Biochemist: The target is a DUF4864 domain-containing protein from Paracoccaceae bacterium, and the starting binder is a nanobody. Residues are numbered sequentially along each chain.

Target sequence: MKTIIFSLFLLIWPTASFASDTDTIEIQETISQQISSFQVDDFEKAFTFASPSIKSMFGNSKNFGKMVRRGFPMVWRTKGVTYLELSILNGDPVQRVMITDINAEIFILNYIMTKTDKGWKIRGVTIDERPST

Starting nanobody sequence: QVQLQESGGGLVQAGGSLRLSCKASGIKFGDNMMTWYRQAPGKERELVALIMVNGNFLTVDSVKGRFTISRDNVQNTVYLEMNNLKPEDTAVYYCNAFNMRSNGNYWGQGTQVTVSS

Predicted complex (target, then binder):
């Protein structure tokens, strides 16, 4: 008589990333609030989500707003936002975000984040090459 | 070793023109946003113009229509074409290279521009 020991193999995923679950929510909330601010041209509020280094680079929200409208029009006027993977690159969280612009074109953005005493801030954004369709 | 070398500064009369150049070495130039800043005596350093990796650019309102930024990724050089110069444009002009992905941030030593009335 064979006793089948049914080992329920609970696939316990590594919990190393669970210390970042709260971080993931906060990072995505920071990005969402900045994008929402762009939709109503509240560049003062949008600038508050930028890192100290980005604030120093642009000096004021007016210059920052020019950069956003010229360089990142897909987040200035946005039709859809989908959060993709969050990874760690050289100690910095990178949140990938799929943006659907007002022309229904798809962009993949990489939000490079930094933690400050005032919460998570955006220290850089890069755009991947457009996917082939 | 990263090096940014500004050139093309000098003394010019009001209404005149200058072309600043900044030659970069030791970086992947095409991966960097390039920016011109200026600092007048007793003032904080301020943004003048920037050009992004994709070639999009901006200028601040005080120089709009007078200054043009451009880049040559073959020569690893960024330019600032300055026209209709005014005494208030007198400053040390600094070149900056910034890589958003790596957080690399590099400065030149600056070039003096003096506009006499």
């Amino acid at each position: 008589m064979k006793t089948i020991i049914f080992s329920l193999f609970l696939l316990i995923w590594p919990t190393a990333s669970f210390a970042s679950d709260t971080d993931t929510i906060e990072i995505q909330e920071t990005i969402s609030q900045q994008i929402s601010s762009f939709q109503v041209d509240d560049f003062e509020k949008a600038f508050t989500f930028a890192s100290p280094s980005i604030k120093s680079m642009f000096g004021n929200s007016k210059n920052f707003g020019k950069m956003v409208r010229r360089g990142f029009p897909m987040v200035w006027r946005t039709k859809g936002v989908t959060y993709l993977e969050l990874s760690i690159l050289n100690g910095d969280p990178v949140q990938r975000v799929m943006i659907t612009d007002i022309n229904a074109e798809i962009f993949i953005l990489n939000y490079i984040m930094t933690k400050t005493d005032k919460g998570w801030k955006i220290r850089g954004v890069t755009i991947d090459e457009r996917p082939s369709t | 070793q990263v090096q940014l070398q500004e050139s093309g500064g000098g003394l010019v009369q009001a209404g005149g023109s200058l072309r600043l150049s900044c030659k970069a070495s030791g970086i992947k130039f095409g991966d960097n946003m390039m920016t011109w800043y200026r600092q007048a005596p007793g003032k904080e350093r301020e943004l003048v113009a920037l050009i992004m990796v994709n070639g999009n650019f901006l200028t601040v309102d005080s120089v709009k229509g007078r200054f043009t930024i451009s880049r040559d990724n073959v020569q690893n050089t960024v330019y600032l074409e300055m026209n209709n110069l005014k005494p208030e444009d007198t400053a040390v002009y600094y070149c900056n290279a910034f890589n958003m992905r790596s957080n690399g941030n590099y400065w030149g030593q600056g070039t003096q521009v003096t506009v006499s009335s």

The structures here are computed, and "stronger" or "weaker" reflects predicted interface scores, not measured affinities. The first mutant is N103E, in CDR3, the third binding loop. How does it compare with the parent?

Structural biologist: N103E is expected to be a much weaker binder, so the parent stays. In the parent, N103 hydrogen-bonds to the target's R123, on a strand, and packs against it. E103 keeps the packing and gains a salt bridge to R123, but its negative charge also sits close to the target's D92. Repulsion from D92 probably outweighs the new attraction, a problem that neutral asparagine avoids.

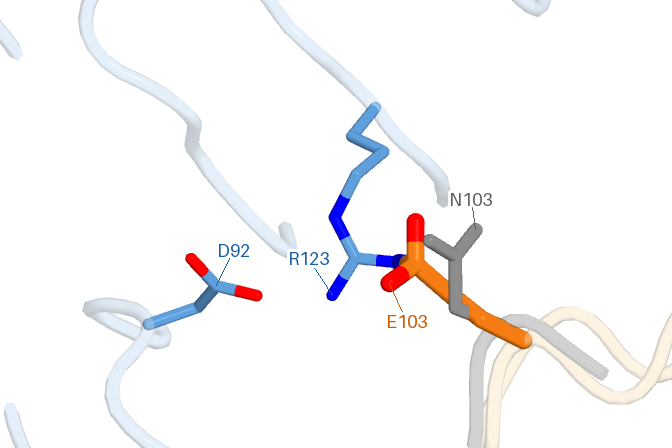
Close-up of N103E with the target's D92 and R123; the old side chain is gray, the new one orange and the target's residues blue. Throughout, dashed lines are the polar contacts of just the one model drawn; the text follows the consensus of the predictions, so the two can differ.

Biochemist: Next is a double mutant in CDR2, F57W with T59K. What happens there?

Structural biologist: Predicted affinity is far lower, and neither mutation is kept. F57 and T59 each make a backbone hydrogen bond in the parent, to R70 and K66 on a target helix. With W57 and K59, the model finds no placement it trusts. One likely problem is that K59 brings a positive charge towards K66, but the pair can't tell us how much each mutation contributes.

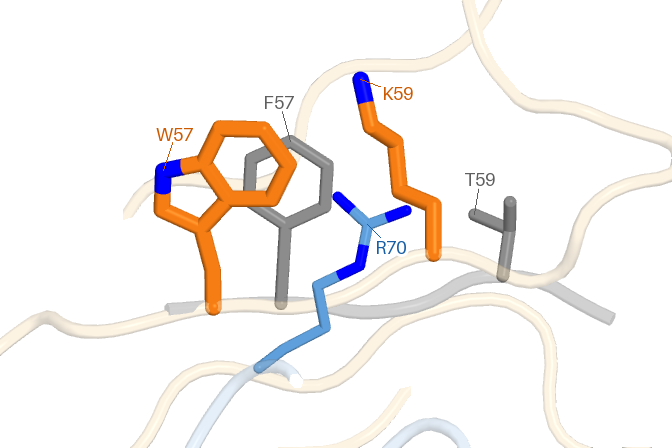
Close-up of F57W and T59K, with the target's R70.

Biochemist: Take F57T alone, then, in the same parent.

Structural biologist: It is about as likely to bind as the parent, by the model, so the parent is unchanged. T57 only grazes R70, and the backbone hydrogen bond that F57 made is no longer seen. Since so much side chain can go at no predicted cost, the phenylalanine ring was probably contributing little.

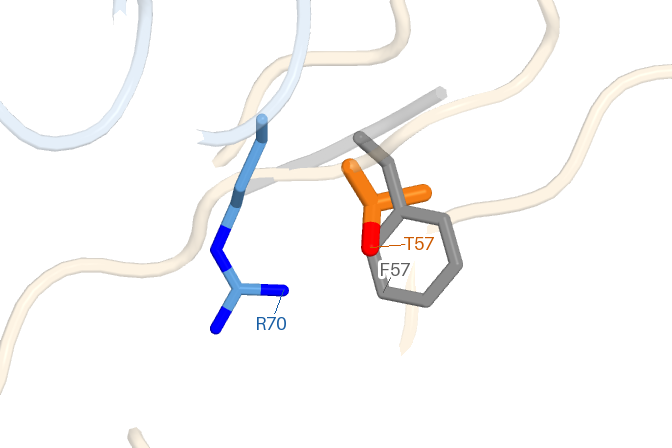
Close-up of F57T, with the target's R70.

Biochemist: L50 is also in CDR2. What does L50D do?

Structural biologist: L50D is expected to bind far more weakly, and the parent keeps L50. That leucine packs on F58, an aromatic residue on a target helix. With D50 the predicted complex loses its confident arrangement. A likely reason is that a charged side chain is a poor partner for a greasy ring.

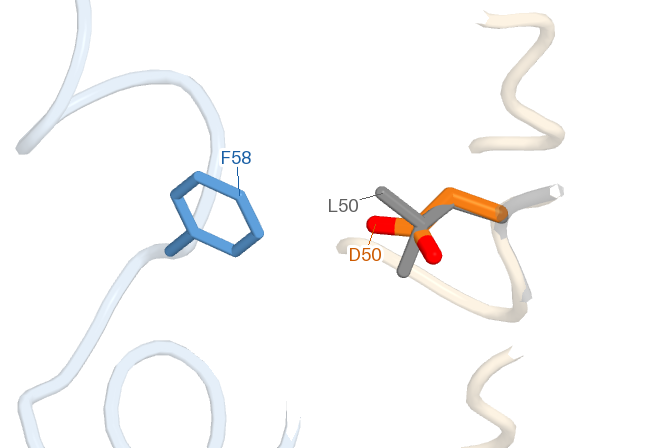
Close-up of L50D laid onto the earlier design's pose, with the target's F58.

Biochemist: And L50F, which stays hydrophobic?

Structural biologist: This mutant is also much less likely to bind, by the model, and is dropped. F50 could in principle suit F58, yet again no reliable pose emerges. As both side chains are hydrophobic, the likelier difficulty is size: phenylalanine is bulkier than the leucine it replaces.

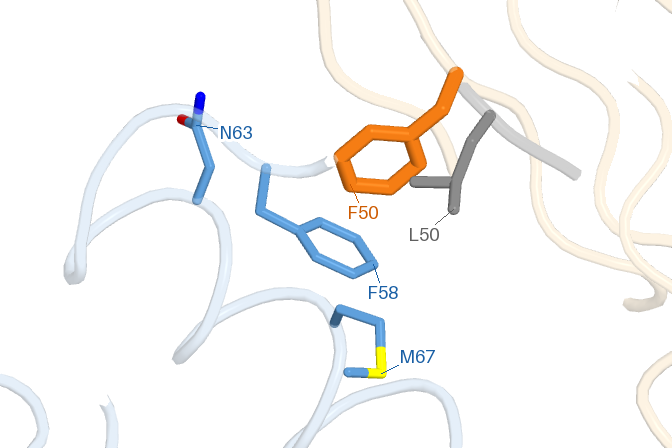
Close-up of L50F, with the target's F58, N63 and M67.

Biochemist: The next mutant pairs F57L in CDR2 with R101Y in CDR3.

Structural biologist: It is predicted to be a weaker binder, though not drastically so, and the parent stands. L57 keeps the backbone hydrogen bond to R70. Y101 gives up R101's hydrogen bond to T126 and packs on I112 and T126 instead. Elsewhere, the binder's L58 and M100 gain packing, while M52 loses its packing on R70 and G71 and T59 loses its backbone hydrogen bond to K66. Those losses may outweigh the gains, but the contacts don't show which mutation is responsible.

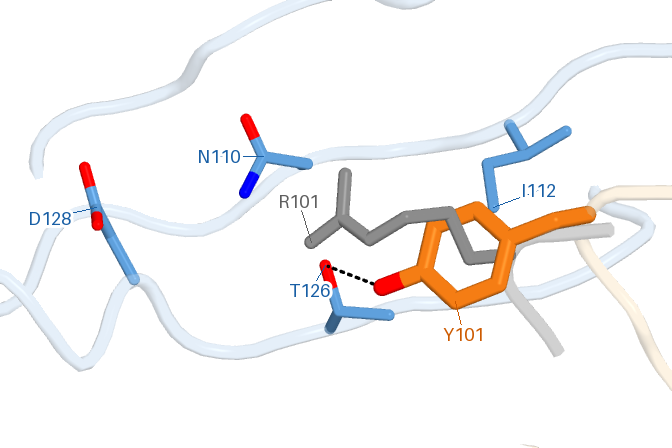
Close-up of R101Y, with the target's N110, I112, T126 and D128.

Biochemist: Now M33K in CDR1 together with N56I in CDR2.

Structural biologist: Predicted affinity is much lower, so both mutations are left out. M33 packs on the target's M57, while the N56 side chain hydrogen-bonds to the backbone of R70 and packs on that residue. The double mutant has no trustworthy pose. Isoleucine can't make the hydrogen bond that N56 made, which may be part of the trouble, but K33 could be just as much to blame.

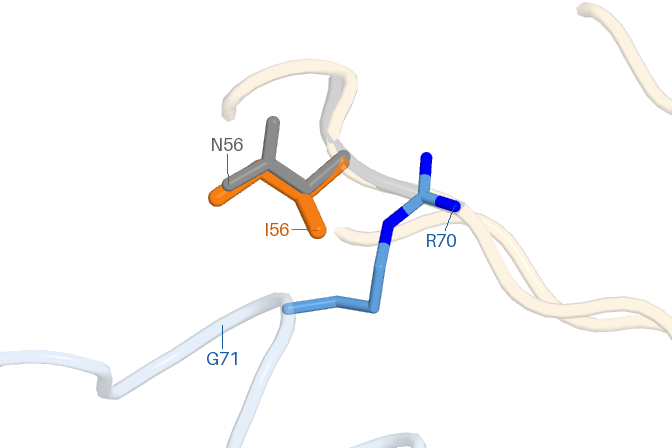
Close-up of N56I laid onto the earlier design's pose, with the target's R70 and G71.

Biochemist: N56 changes again in the next mutant, this time as N56D with L58W.

Structural biologist: This one is expected to be a far weaker binder, and the parent is retained. L58 packs on K66 and M67, next to the contacts N56 makes with R70. With D56 and W58 the model can't place the interface confidently. Tryptophan is much larger than leucine and may not fit, but the double mutant leaves the effect of D56 unknown.

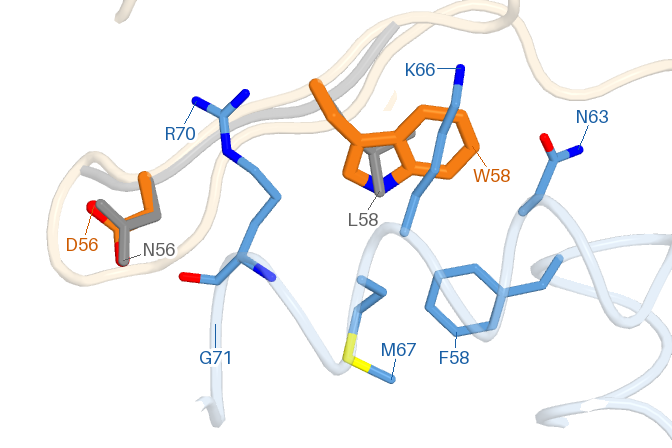
Close-up of L58W and N56D laid onto the earlier design's pose, with the target's F58, N63, K66, M67, R70 and G71.

Biochemist: What about N54R in CDR2 combined with S102L in CDR3?

Structural biologist: The double mutant is predicted to bind more strongly and becomes the new parent, carrying both R54 and L102. N54 barely met G71, whereas R54 packs on I127 and forms a salt bridge with E129. S102 had no steady contact, and L102 only brushes N90. N56 also gains packing on G71, while M52 loses its packing on R70. The new charge pairing is a plausible source of the gain, but S102L was never tested separately.

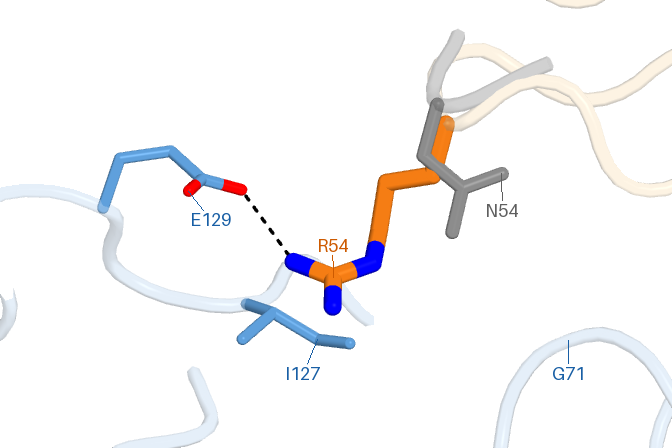
Close-up of N54R, with the target's G71, I127 and E129.

Biochemist: In that new parent, try M100N, in CDR3.

Structural biologist: M100N is less likely to bind, by the model, so M100 stays. Both residues make a backbone hydrogen bond to R123. The N100 side chain adds a hydrogen bond to the backbone of V125, but M100's packing on G124 disappears. The extra polar contact apparently doesn't repay the lost hydrophobic one.

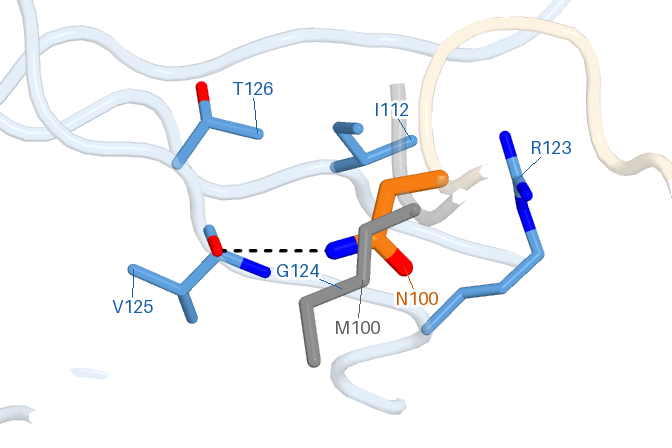
Close-up of M100N, with the target's I112, R123, G124, V125 and T126.

Biochemist: Does M100L, which stays hydrophobic, behave differently?

Structural biologist: No, it too is expected to be a weaker binder, and it isn't adopted. L100 retains the backbone hydrogen bond to R123 but, like N100, loses the packing on G124. Leucine is shorter than methionine, which may be why. The binder's K64 also ends up near the target's R70, placing two positive charges close together.

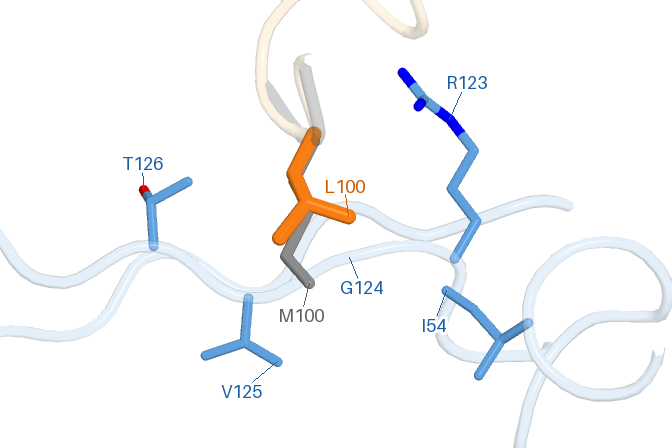
Close-up of M100L, with the target's I54, R123, G124, V125 and T126.

Biochemist: Back to CDR2 for M52V.

Structural biologist: Predicted affinity drops sharply, and the parent keeps M52. The methionine packs on M67, on a target helix, whereas V52 makes no lasting contact with the target. Valine is probably too short to reach.

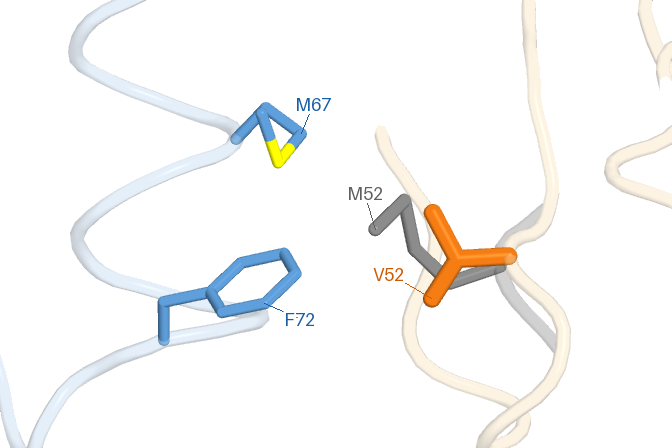
Close-up of M52V, with the target's M67 and F72.

Biochemist: Here is F57T once more, now alongside R54 and L102.

Structural biologist: In this setting F57T is predicted to be a stronger binder, and T57 joins R54 and L102 in the parent. The listed contact is the same before and after, a backbone hydrogen bond to R70, so the contacts don't explain the improvement. They do show that this bond survives without the phenylalanine ring.

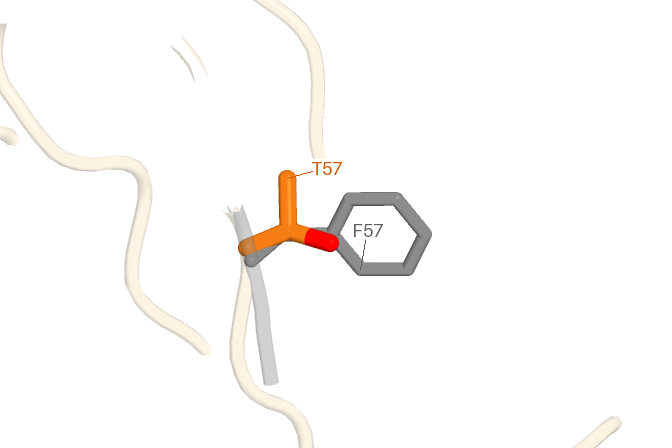
Close-up of F57T, with no target residue close enough to be drawn.

Biochemist: And M52Y, in the updated parent?

Structural biologist: M52Y is expected to bind much more weakly, so M52 remains. In this parent the methionine packs on M67 and G71. With Y52 the model no longer gives a dependable pose. Tyrosine is bulky and rigid where methionine is slim and flexible, so poor fit is a reasonable guess.

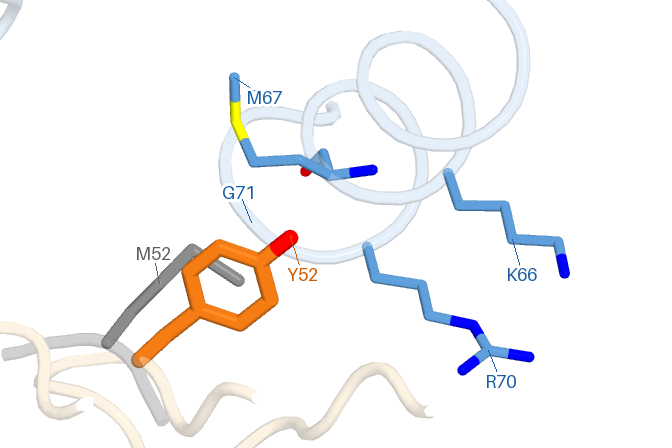
Close-up of M52Y, with the target's K66, M67, R70 and G71.

Biochemist: Now M33W, in CDR1.

Structural biologist: M33W is more likely to bind, by the model, and W33 enters the parent. M33 touched only M57, while W33 packs on M57, M67 and F72. The binder's Y37 now packs on M57 as well, and M100 on V125. The large aromatic surface of tryptophan probably suits this greasy patch, which it covers more widely.

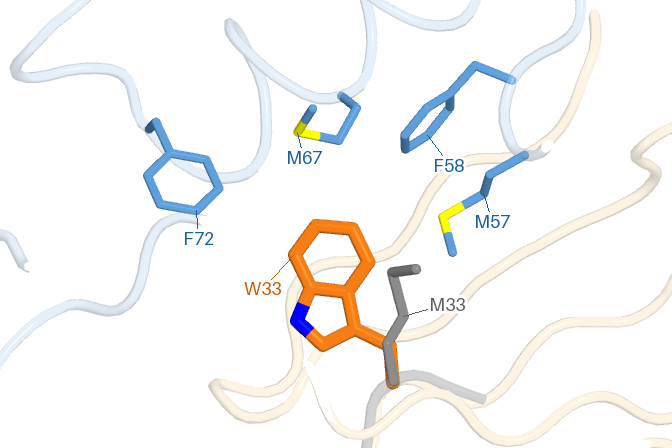
Close-up of M33W, with the target's M57, F58, M67 and F72.

Biochemist: Which design is the overall best?

Structural biologist: It is this last parent, with M33W, N54R, F57T and S102L. It is predicted to be a far stronger binder than the starting nanobody, though whether it really binds is unknown.

Final nanobody sequence: QVQLQESGGGLVQAGGSLRLSCKASGIKFGDNWMTWYRQAPGKERELVALIMVRGNTLTVDSVKGRFTISRDNVQNTVYLEMNNLKPEDTAVYYCNAFNMRLNGNYWGQGTQVTVSS

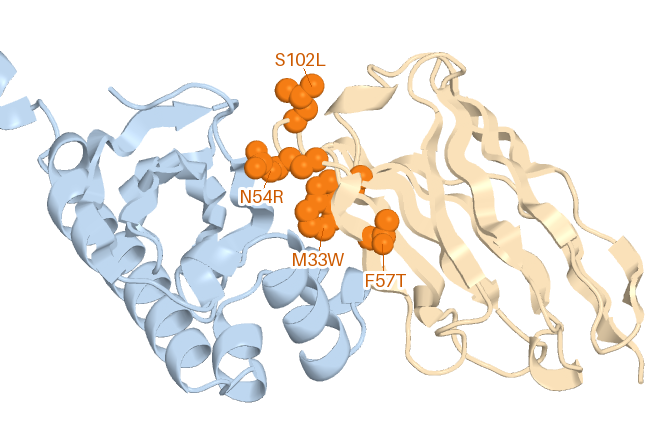
The whole final complex, with the target in pale blue, the binder in pale orange and the side chains that differ from the start as orange spheres.

Biochemist: So what does this target want from a binder?

Structural biologist: The predictions favor hydrophobic side chains of the right size against the helix residues M57, F58 and M67. At 33, that means a broad aromatic such as tryptophan. At 50, leucine is favored over both a charge and a bulkier ring. At 52, methionine is favored over shorter valine and bulkier tyrosine, and at 100 it is favored over asparagine and leucine.

Polar and charged groups pay off where they have a clear partner. R54 pairs with E129, although its benefit was seen only together with S102L. At 103, neutral asparagine is favored beside R123, because a negative charge there also meets D92. N56 is worth keeping for its hydrogen bond to the backbone of R70, but its replacements were tested only in pairs, as were those at 58, 59 and 101. Position 57 tolerates a small threonine, whose predicted value depends on the rest of the design.

D61, which forms salt bridges with K62 and K66, was never varied, nor were Y37, L47 and F98, so their importance is inferred from contacts alone. Overall, the predictions advise against putting charge into the greasy patch, forcing bulk into positions 50 and 52, or adding positive charge near K66 and R70.